Student: The target is large ribosomal subunit protein uL18c from Ochrophyta, or possibly one domain of it: MKTIKGTPNRPRLVIFRSHRHFYAQVIDDQNARTLFSCSTLDPIIRTKLSSGQNCDAAKIVGKELGSILIKNNLDQVVFDRKFKPFHGRIAAFADGAREAGLNF

The starting binder is a nanobody: EVQLVESGGGLVQPGGSLRLSCVGSGRSLENYRTGWYRQAPGQEPEFLARIRSDGSTGYADSVKGRFTISRDLAKSTVYLQMDYLKPEDTAVYYCNANDLARYKLAWGQGTQVTVSS

The two are predicted to dock like this:
Amino acid sequence: MKTIKGTPNRPRLVIFRSHRHFYAQVIDDQNARTLFSCSTLDPIIRTKLSSGQNCDAAKIVGKELGSILIKNNLDQVVFDRKFKPFHGRIAAFADGAREAGLNF
Amino acid sequence: EVQLVESGGGLVQPGGSLRLSCVGSGRSLENYRTGWYRQAPGQEPEFLARIRSDGSTGYADSVKGRFTISRDLAKSTVYLQMDYLKPEDTAVYYCNANDLARYKLAWGQGTQVTVSS
Repeated sequence: MKTIKGTPNRPRLVIFRSHRHFYAQVIDDQNARTLFSCSTLDPIIRTKLSSGQNCDAAKIVGKELGSILIKNNLDQVVFDRKFKPFHGRIAAFADGAREAGLNF
Repeated sequence: EVQLVESGGGLVQPGGSLRLSCVGSGRSLENYRTGWYRQAPGQEPEFLARIRSDGSTGYADSVKGRFTISRDLAKSTVYLQMDYLKPEDTAVYYCNANDLARYKLAWGQGTQVTVSS
């Protein structure tokens, strides 16, 4: 079974969702640790949300996480969507991350 | 922790060139991601260029074709060659470095670049 792995210059970007929230993590596979994370639970993100718009929330998370990565000179990631379809919230997240300057 | 010192700023006429240097103290930059940013008074900091640990580069669209980032690992130095300078390029220029293992960001203190006739 093949797994998606990042490198130090292209860490792995992983997303997942619960019933009410959208989460994203940036993983350093070489050292088996999470470098950055961002979610709709974060207080800074919550101030930017409008009610009832799940794709808007995903886009804000993508843009915020992308901005953090750009500040750290990390403009390249390997996007690991783990067989999730590329539409809806996942597409909105990707759009936000790319608006911030990420390449994947 | 790496310490960074920028130099090479100054006053230059429009159309002129400057080369900025960013010296890292005591450590090889081989395992670092490094970049150049600038901030004009009253404005947000702006990303300009980066050089990744593998030597590949990236540039902001606003400076592509005019600015070139490079490095000399033996001298622990990152350079920013700036050509065709415009008054809009007036700012304090900063370098930063982020090591791959700790993801801890270090910034220099900045060097002033002024483009004026």

Which site is involved?

Tutor: A surface made largely of loops, including target T7 to P11, D28 to L35, and I70 to Q76. Numbering runs sequentially along each chain, with no antibody scheme. All structures and outcomes here are computed rather than measured.

Student: Does the first step, R33K with S53F in the nanobody, enhance binding?

Tutor: No, it reduces predicted binding. CDR1 keeps its positive charge while CDR2 gains an aromatic ring. Neither the start nor this variant docks reliably, so contacts cannot say why.

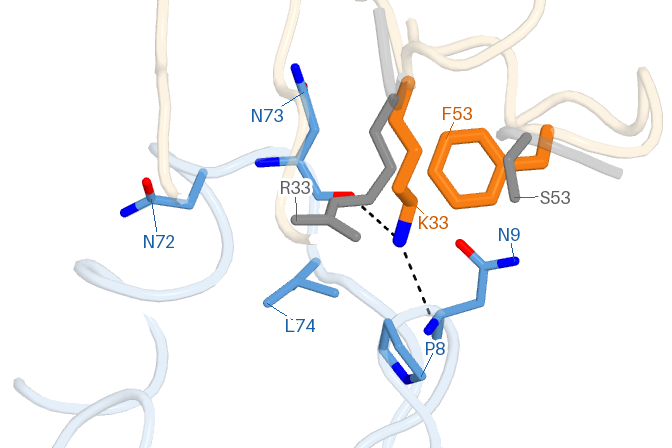
R33K and S53F, with old side chains gray, new ones orange, and target P8, N9 and N72 to L74 blue. Here and below, any dashes link polar atoms that lie close in one sampled model; a bond that most other predictions lack is treated as absent in the text.

Student: Is the R33W variant a stronger binder?

Tutor: No, it is predicted to be weaker. A bulky, neutral indole replaces the flexible, charged arginine, and the binder's placement remains uncertain.

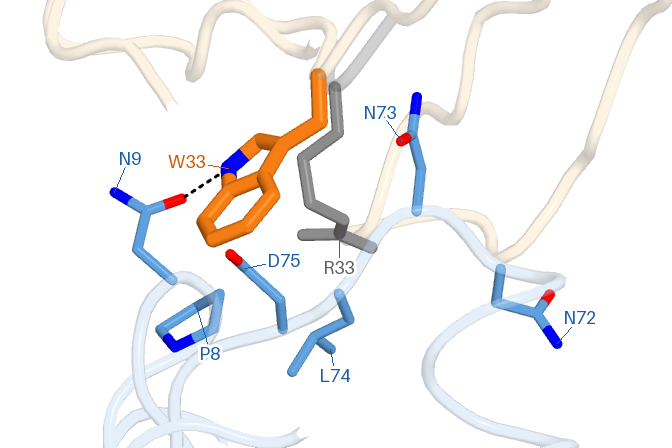
R33W with target P8, N9 and N72 to D75.

Student: How would you classify the effect of S28T on affinity?

Tutor: Neutral, as modelled. Threonine keeps this CDR1 hydroxyl and adds a methyl group. No clear interface emerges, and the start remains the current lead.

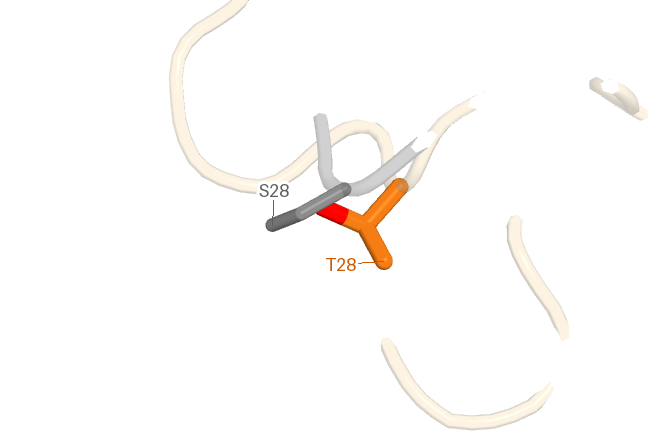
S28T, with no target residue near enough to draw.

Student: Does R52K with N96Q enhance binding?

Tutor: No, computed binding falls. Both changes are conservative, keeping a charge in CDR2 and an amide in CDR3, but there are no dependable contacts to interpret.

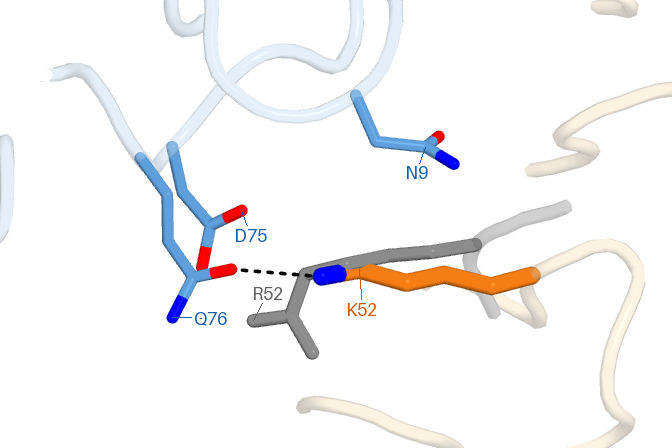
R52K with target N9, D75 and Q76.

Student: Do S53P and D54Q make a stronger binder?

Tutor: No, a weaker one is expected. Proline restricts the CDR2 backbone and glutamine removes a negative charge. With the docking unresolved, either could be responsible.

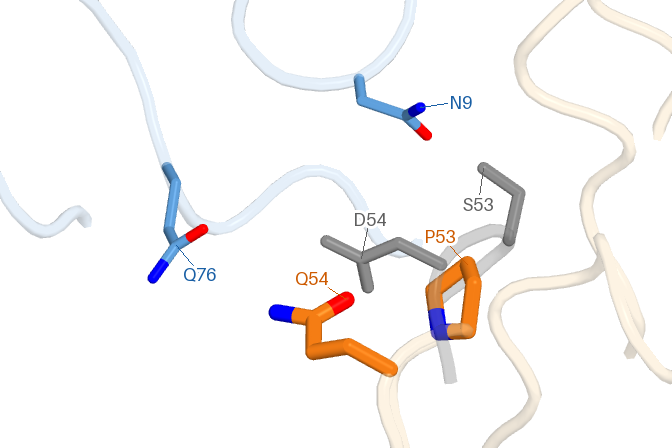
S53P and D54Q with target N9 and Q76.

Student: Is D54K with N96Q enhancing, neutral or detrimental?

Tutor: Detrimental, by prediction. This reverses a CDR2 charge and lengthens a CDR3 amide without settling the binder on the target. N96Q again has a partner, so its own effect is unknown.

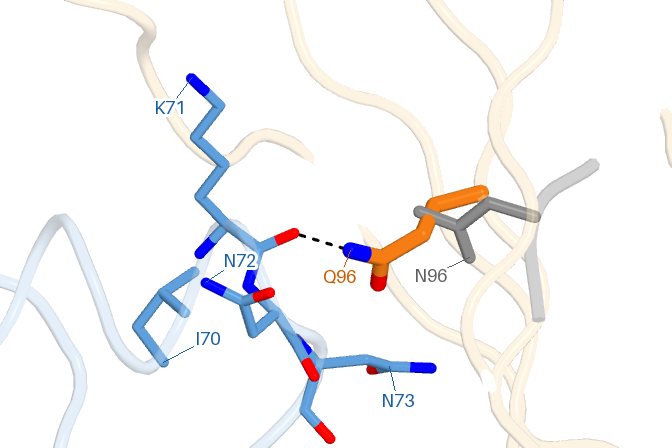
N96Q with target I70 to N73.

Student: Does R33L with N98H improve binding?

Tutor: No, it lowers modelled binding. CDR1 trades a charge for a hydrophobic group, and CDR3 an amide for an imidazole. The complex is too uncertain to show why that hurts.

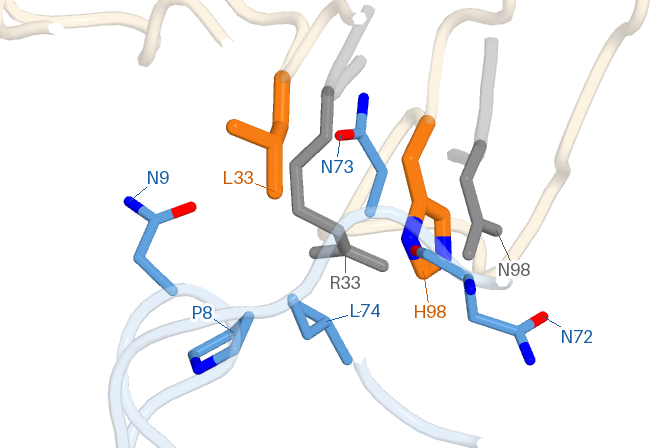
R33L and N98H with target P8, N9 and N72 to L74.

Student: Is the L105M variant stronger?

Tutor: No, it is computed to be weaker. Methionine keeps this CDR3 position hydrophobic but is unbranched and more flexible. No trustworthy contacts explain the loss.

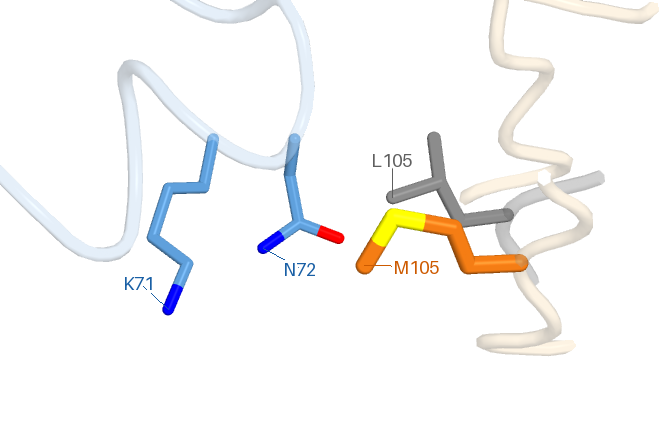
L105M with target K71 and N72.

Student: How would you classify R102K with Y103A?

Tutor: Detrimental to predicted affinity. CDR3 keeps a positive charge but loses an aromatic ring. Having less surface to bury might matter, though the binding geometry is undetermined.

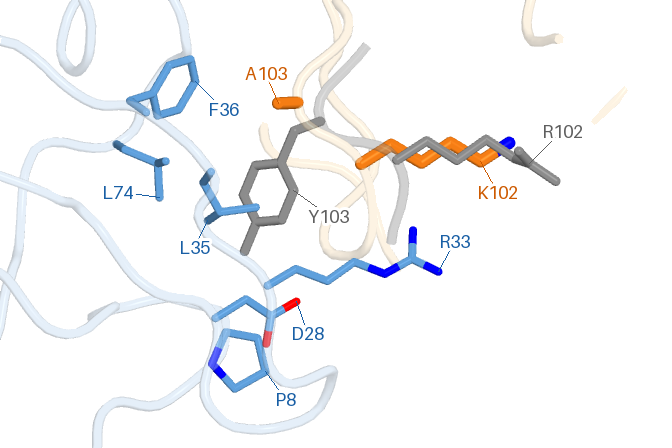
R102K and Y103A with target P8, D28, R33, L35, F36 and L74.

Student: Does R33L alone enhance binding?

Tutor: No, it reduces expected binding even without N98H, again with no reliable placement. Every variant so far that replaces binder R33 fares worse than the start.

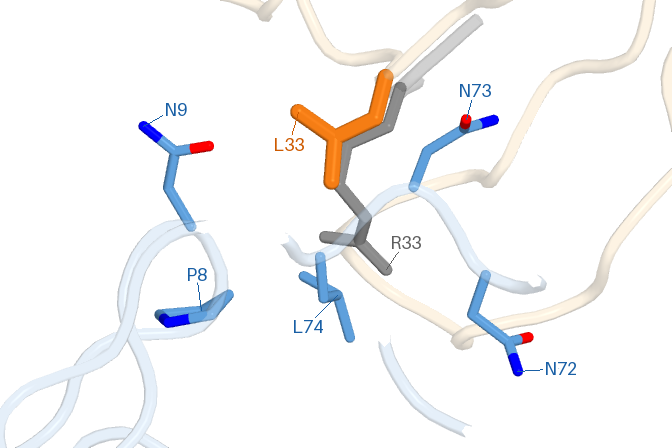
R33L with target P8, N9 and N72 to L74.

Student: Is the R52W variant a stronger binder?

Tutor: No, it is modelled as weaker. Losing the CDR2 charge cannot be assumed to be the cause, since the docking is doubtful and the earlier lysine variant also falls short.

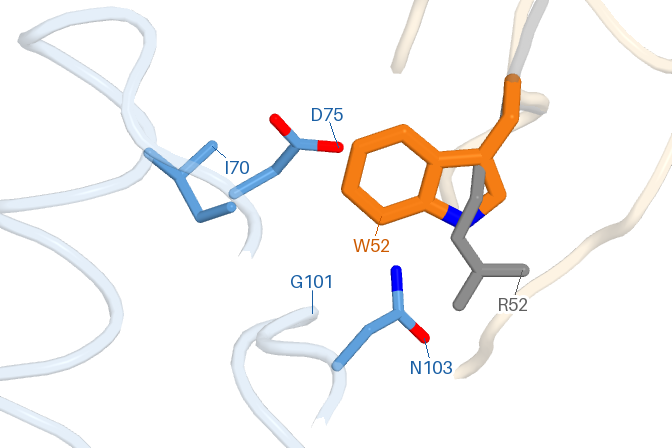
R52W, with the old binder laid onto the new pose, beside target I70, D75, G101 and N103.

Student: Is G35H with R50K enhancing, neutral or detrimental?

Tutor: Detrimental, as computed. CDR1 gains a ring where it had no side chain, and CDR2 loses some hydrogen-bond donors. No definite interface appears, and the start is still the current lead.

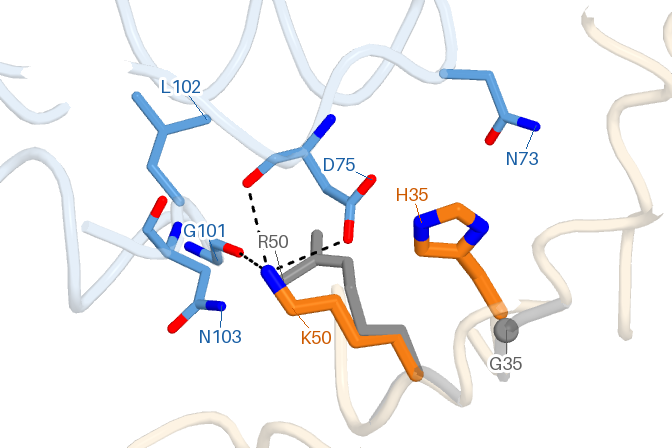
G35H and R50K, with the old binder overlaid on the new pose, beside target N73, D75 and G101 to N103.

Student: Does R102H with Y103E enhance binding?

Tutor: Yes, it enhances predicted binding, and this variant becomes the current lead. The nanobody now has a credible placement, with its E103 lying against target L35 and F36 and its H102 just grazing target R33.

Removing the binder's arginine may ease repulsion from that target arginine. This is an inference, and neither change can take the credit alone.

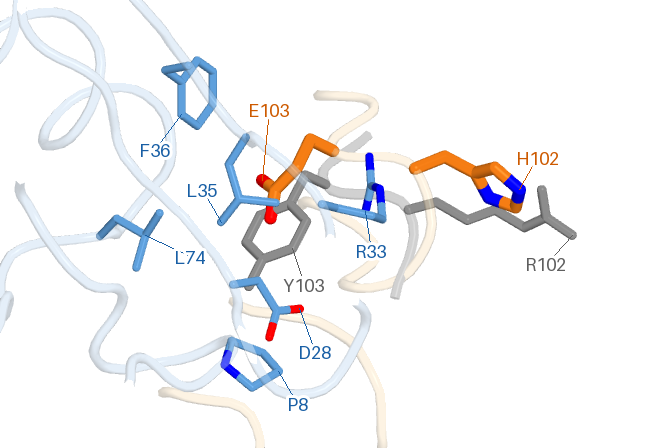
R102H and Y103E with target P8, D28, R33, L35, F36 and L74.

Student: On that lead, do N98I and E103Y make a stronger binder?

Tutor: Yes, far stronger by prediction, and both are carried forward. Binder N98 touches and hydrogen-bonds to target N72, whereas I98 rests on target L74. Where E103 meets target L35 and F36, the restored tyrosine nestles among target P8, P11, D28, L35 and L74 and hydrogen-bonds to the backbone of T7 and P8.

Elsewhere, binder R33 gives up its contacts with target P8 and L74 for hydrogen bonds with N9 and N73, while binder Y37 loses its bond to target N73. Isoleucine and tyrosine plausibly cover the hydrophobic patch around target L74 better than an amide and a carboxylate, but their contributions are not separated.

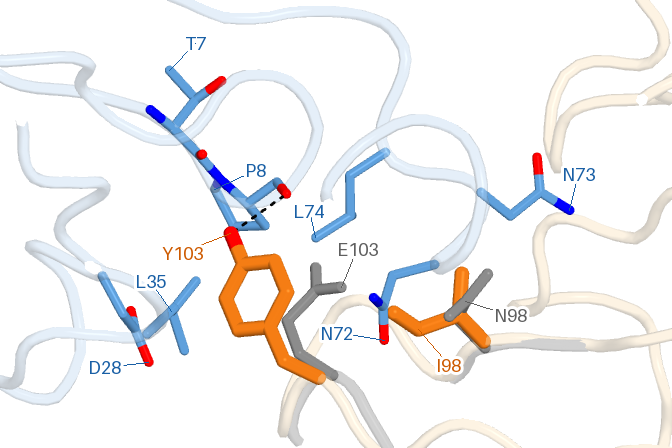
N98I and E103Y, with the old binder laid onto the new pose, beside target T7, P8, D28, L35 and N72 to L74.

Student: How would you classify R33N?

Tutor: Enhancing, as modelled, so it joins the current lead. Binder R33 has a salt bridge to target D75 and hydrogen bonds with N9 and N73. The shorter, neutral N33 keeps only the packing against target N73 and the bond to its backbone. Binder Y103 also loses its bond to target T7 and its contact with P11.

These losses do not explain the gain. A compact polar group may fit beside target N73 better than a long side chain, but lysine, tryptophan and leucine appear only on the starting design, so they are not directly comparable.

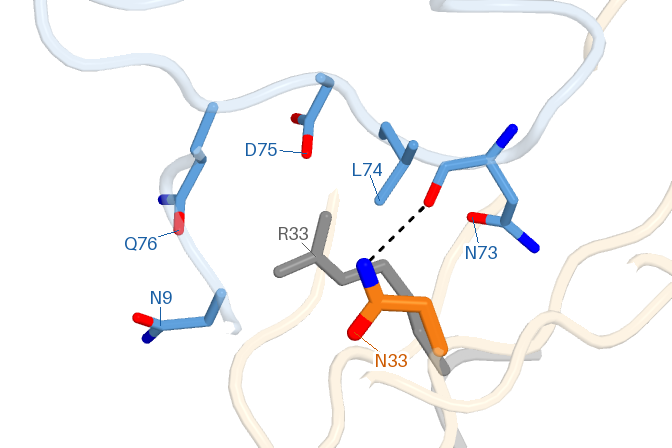
R33N with target N9 and N73 to Q76.

Student: Does G35S with Y103T enhance binding?

Tutor: No, it greatly reduces predicted binding. In the current lead, G35 only brushes target N73, while Y103 bonds to the backbone of target P8 and fits against P8, D28, L35 and L74. The variant no longer docks reliably. Threonine is probably too small to fill the ring's place, although serine could also crowd the interface.

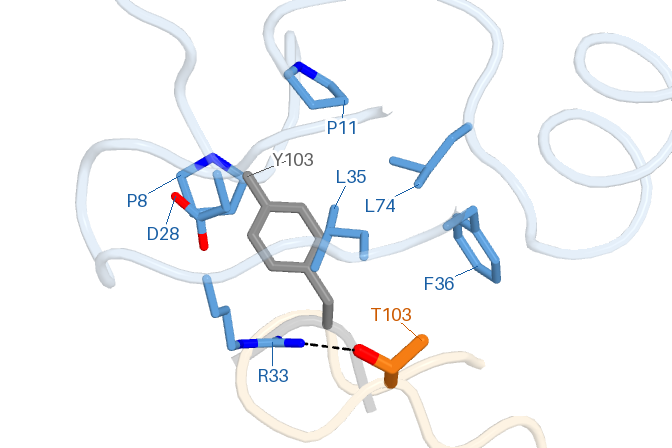
Y103T with target P8, P11, D28, R33, L35, F36 and L74.

Student: Is the variant with E30R and T34V stronger?

Tutor: No, it is expected to bind about as well, so the current lead stays. Binder position 30 makes no lasting target contact with either charge, and position 34 only skims target N73 as threonine or valine, which may explain the tolerance. The backbones of binder N33 and N96 gain hydrogen bonds to target N73, without evident benefit.

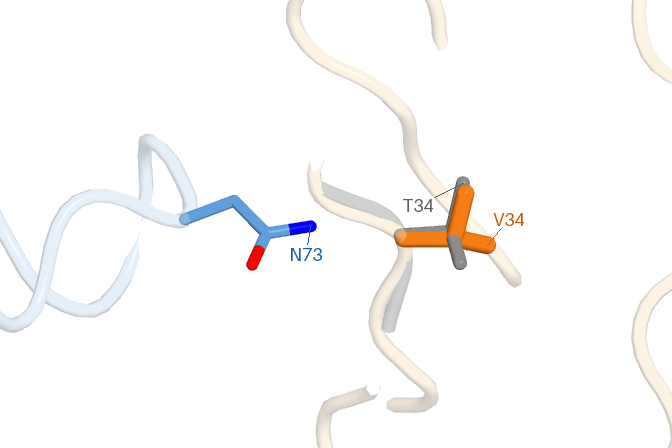
T34V with target N73.

Student: Is R52I enhancing, neutral or detrimental?

Tutor: Strongly detrimental, by prediction, and it is not kept. Binder R52 forms a salt bridge with target D75 and leans on Q76. With isoleucine, the well-defined placement disappears. A short hydrocarbon cannot pair with aspartate, and the earlier lysine and tryptophan variants also fare worse, so arginine's reach and charge may both matter, though lysine is never tested alone.

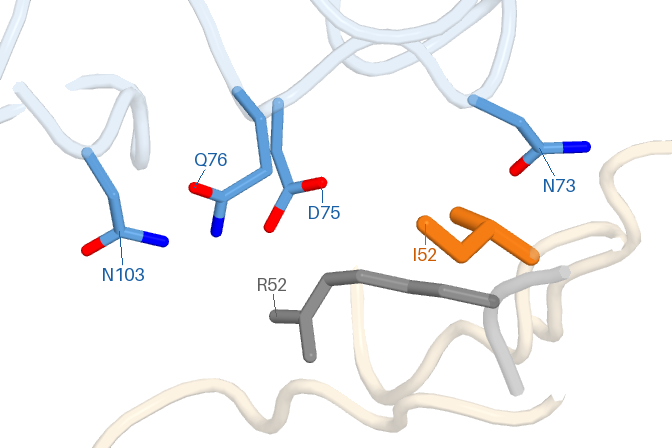
R52I with target N73, D75, Q76 and N103.

Student: Which design is best overall?

Tutor: The one carrying R33N, N98I and R102H, with Y103 restored, which is predicted to bind far better than the start: EVQLVESGGGLVQPGGSLRLSCVGSGRSLENYNTGWYRQAPGQEPEFLARIRSDGSTGYADSVKGRFTISRDLAKSTVYLQMDYLKPEDTAVYYCNAIDLAHYKLAWGQGTQVTVSS

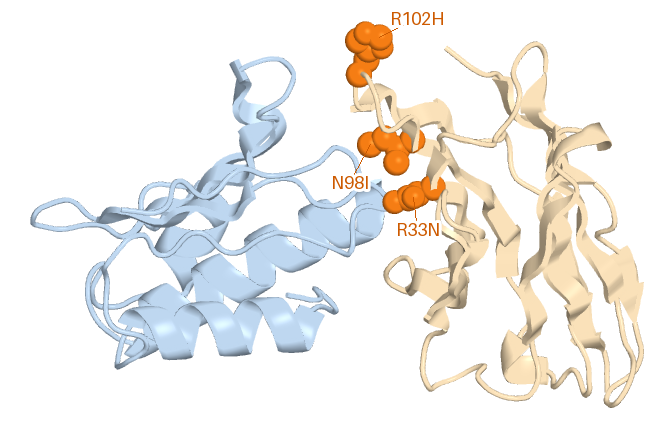
The whole final complex, with the target pale blue, the binder pale orange, and side chains that differ from the start as orange spheres.

Student: What does this target want from a binder?

Tutor: The predictions favor hydrophobic and aromatic side chains in CDR3. In the confidently modelled interface, binder Y103 sits among target P8, D28, L35 and L74, binder I98 covers target N73 and L74, and binder L100 meets target P8 and N9. Binder L105 rests on target N72, while the backbones of binder A101 and H102 hydrogen-bond to target N31 and R33, respectively.

Beside that patch, they favor polar partners. Binder arginines 50 and 52 both pair with target D75, and the short amides of binder N33 and N96 hydrogen-bond with target N73. The framework aromatics Y37 and F47 lie against the target helix at I70 and K71.

They argue against replacing binder R52 and, less cleanly because those changes come in pairs, against shrinking Y103 to alanine or threonine or adding a side chain at binder G35. Nor do they reward every salt bridge: at binder position 33, asparagine is favored over an arginine that makes one.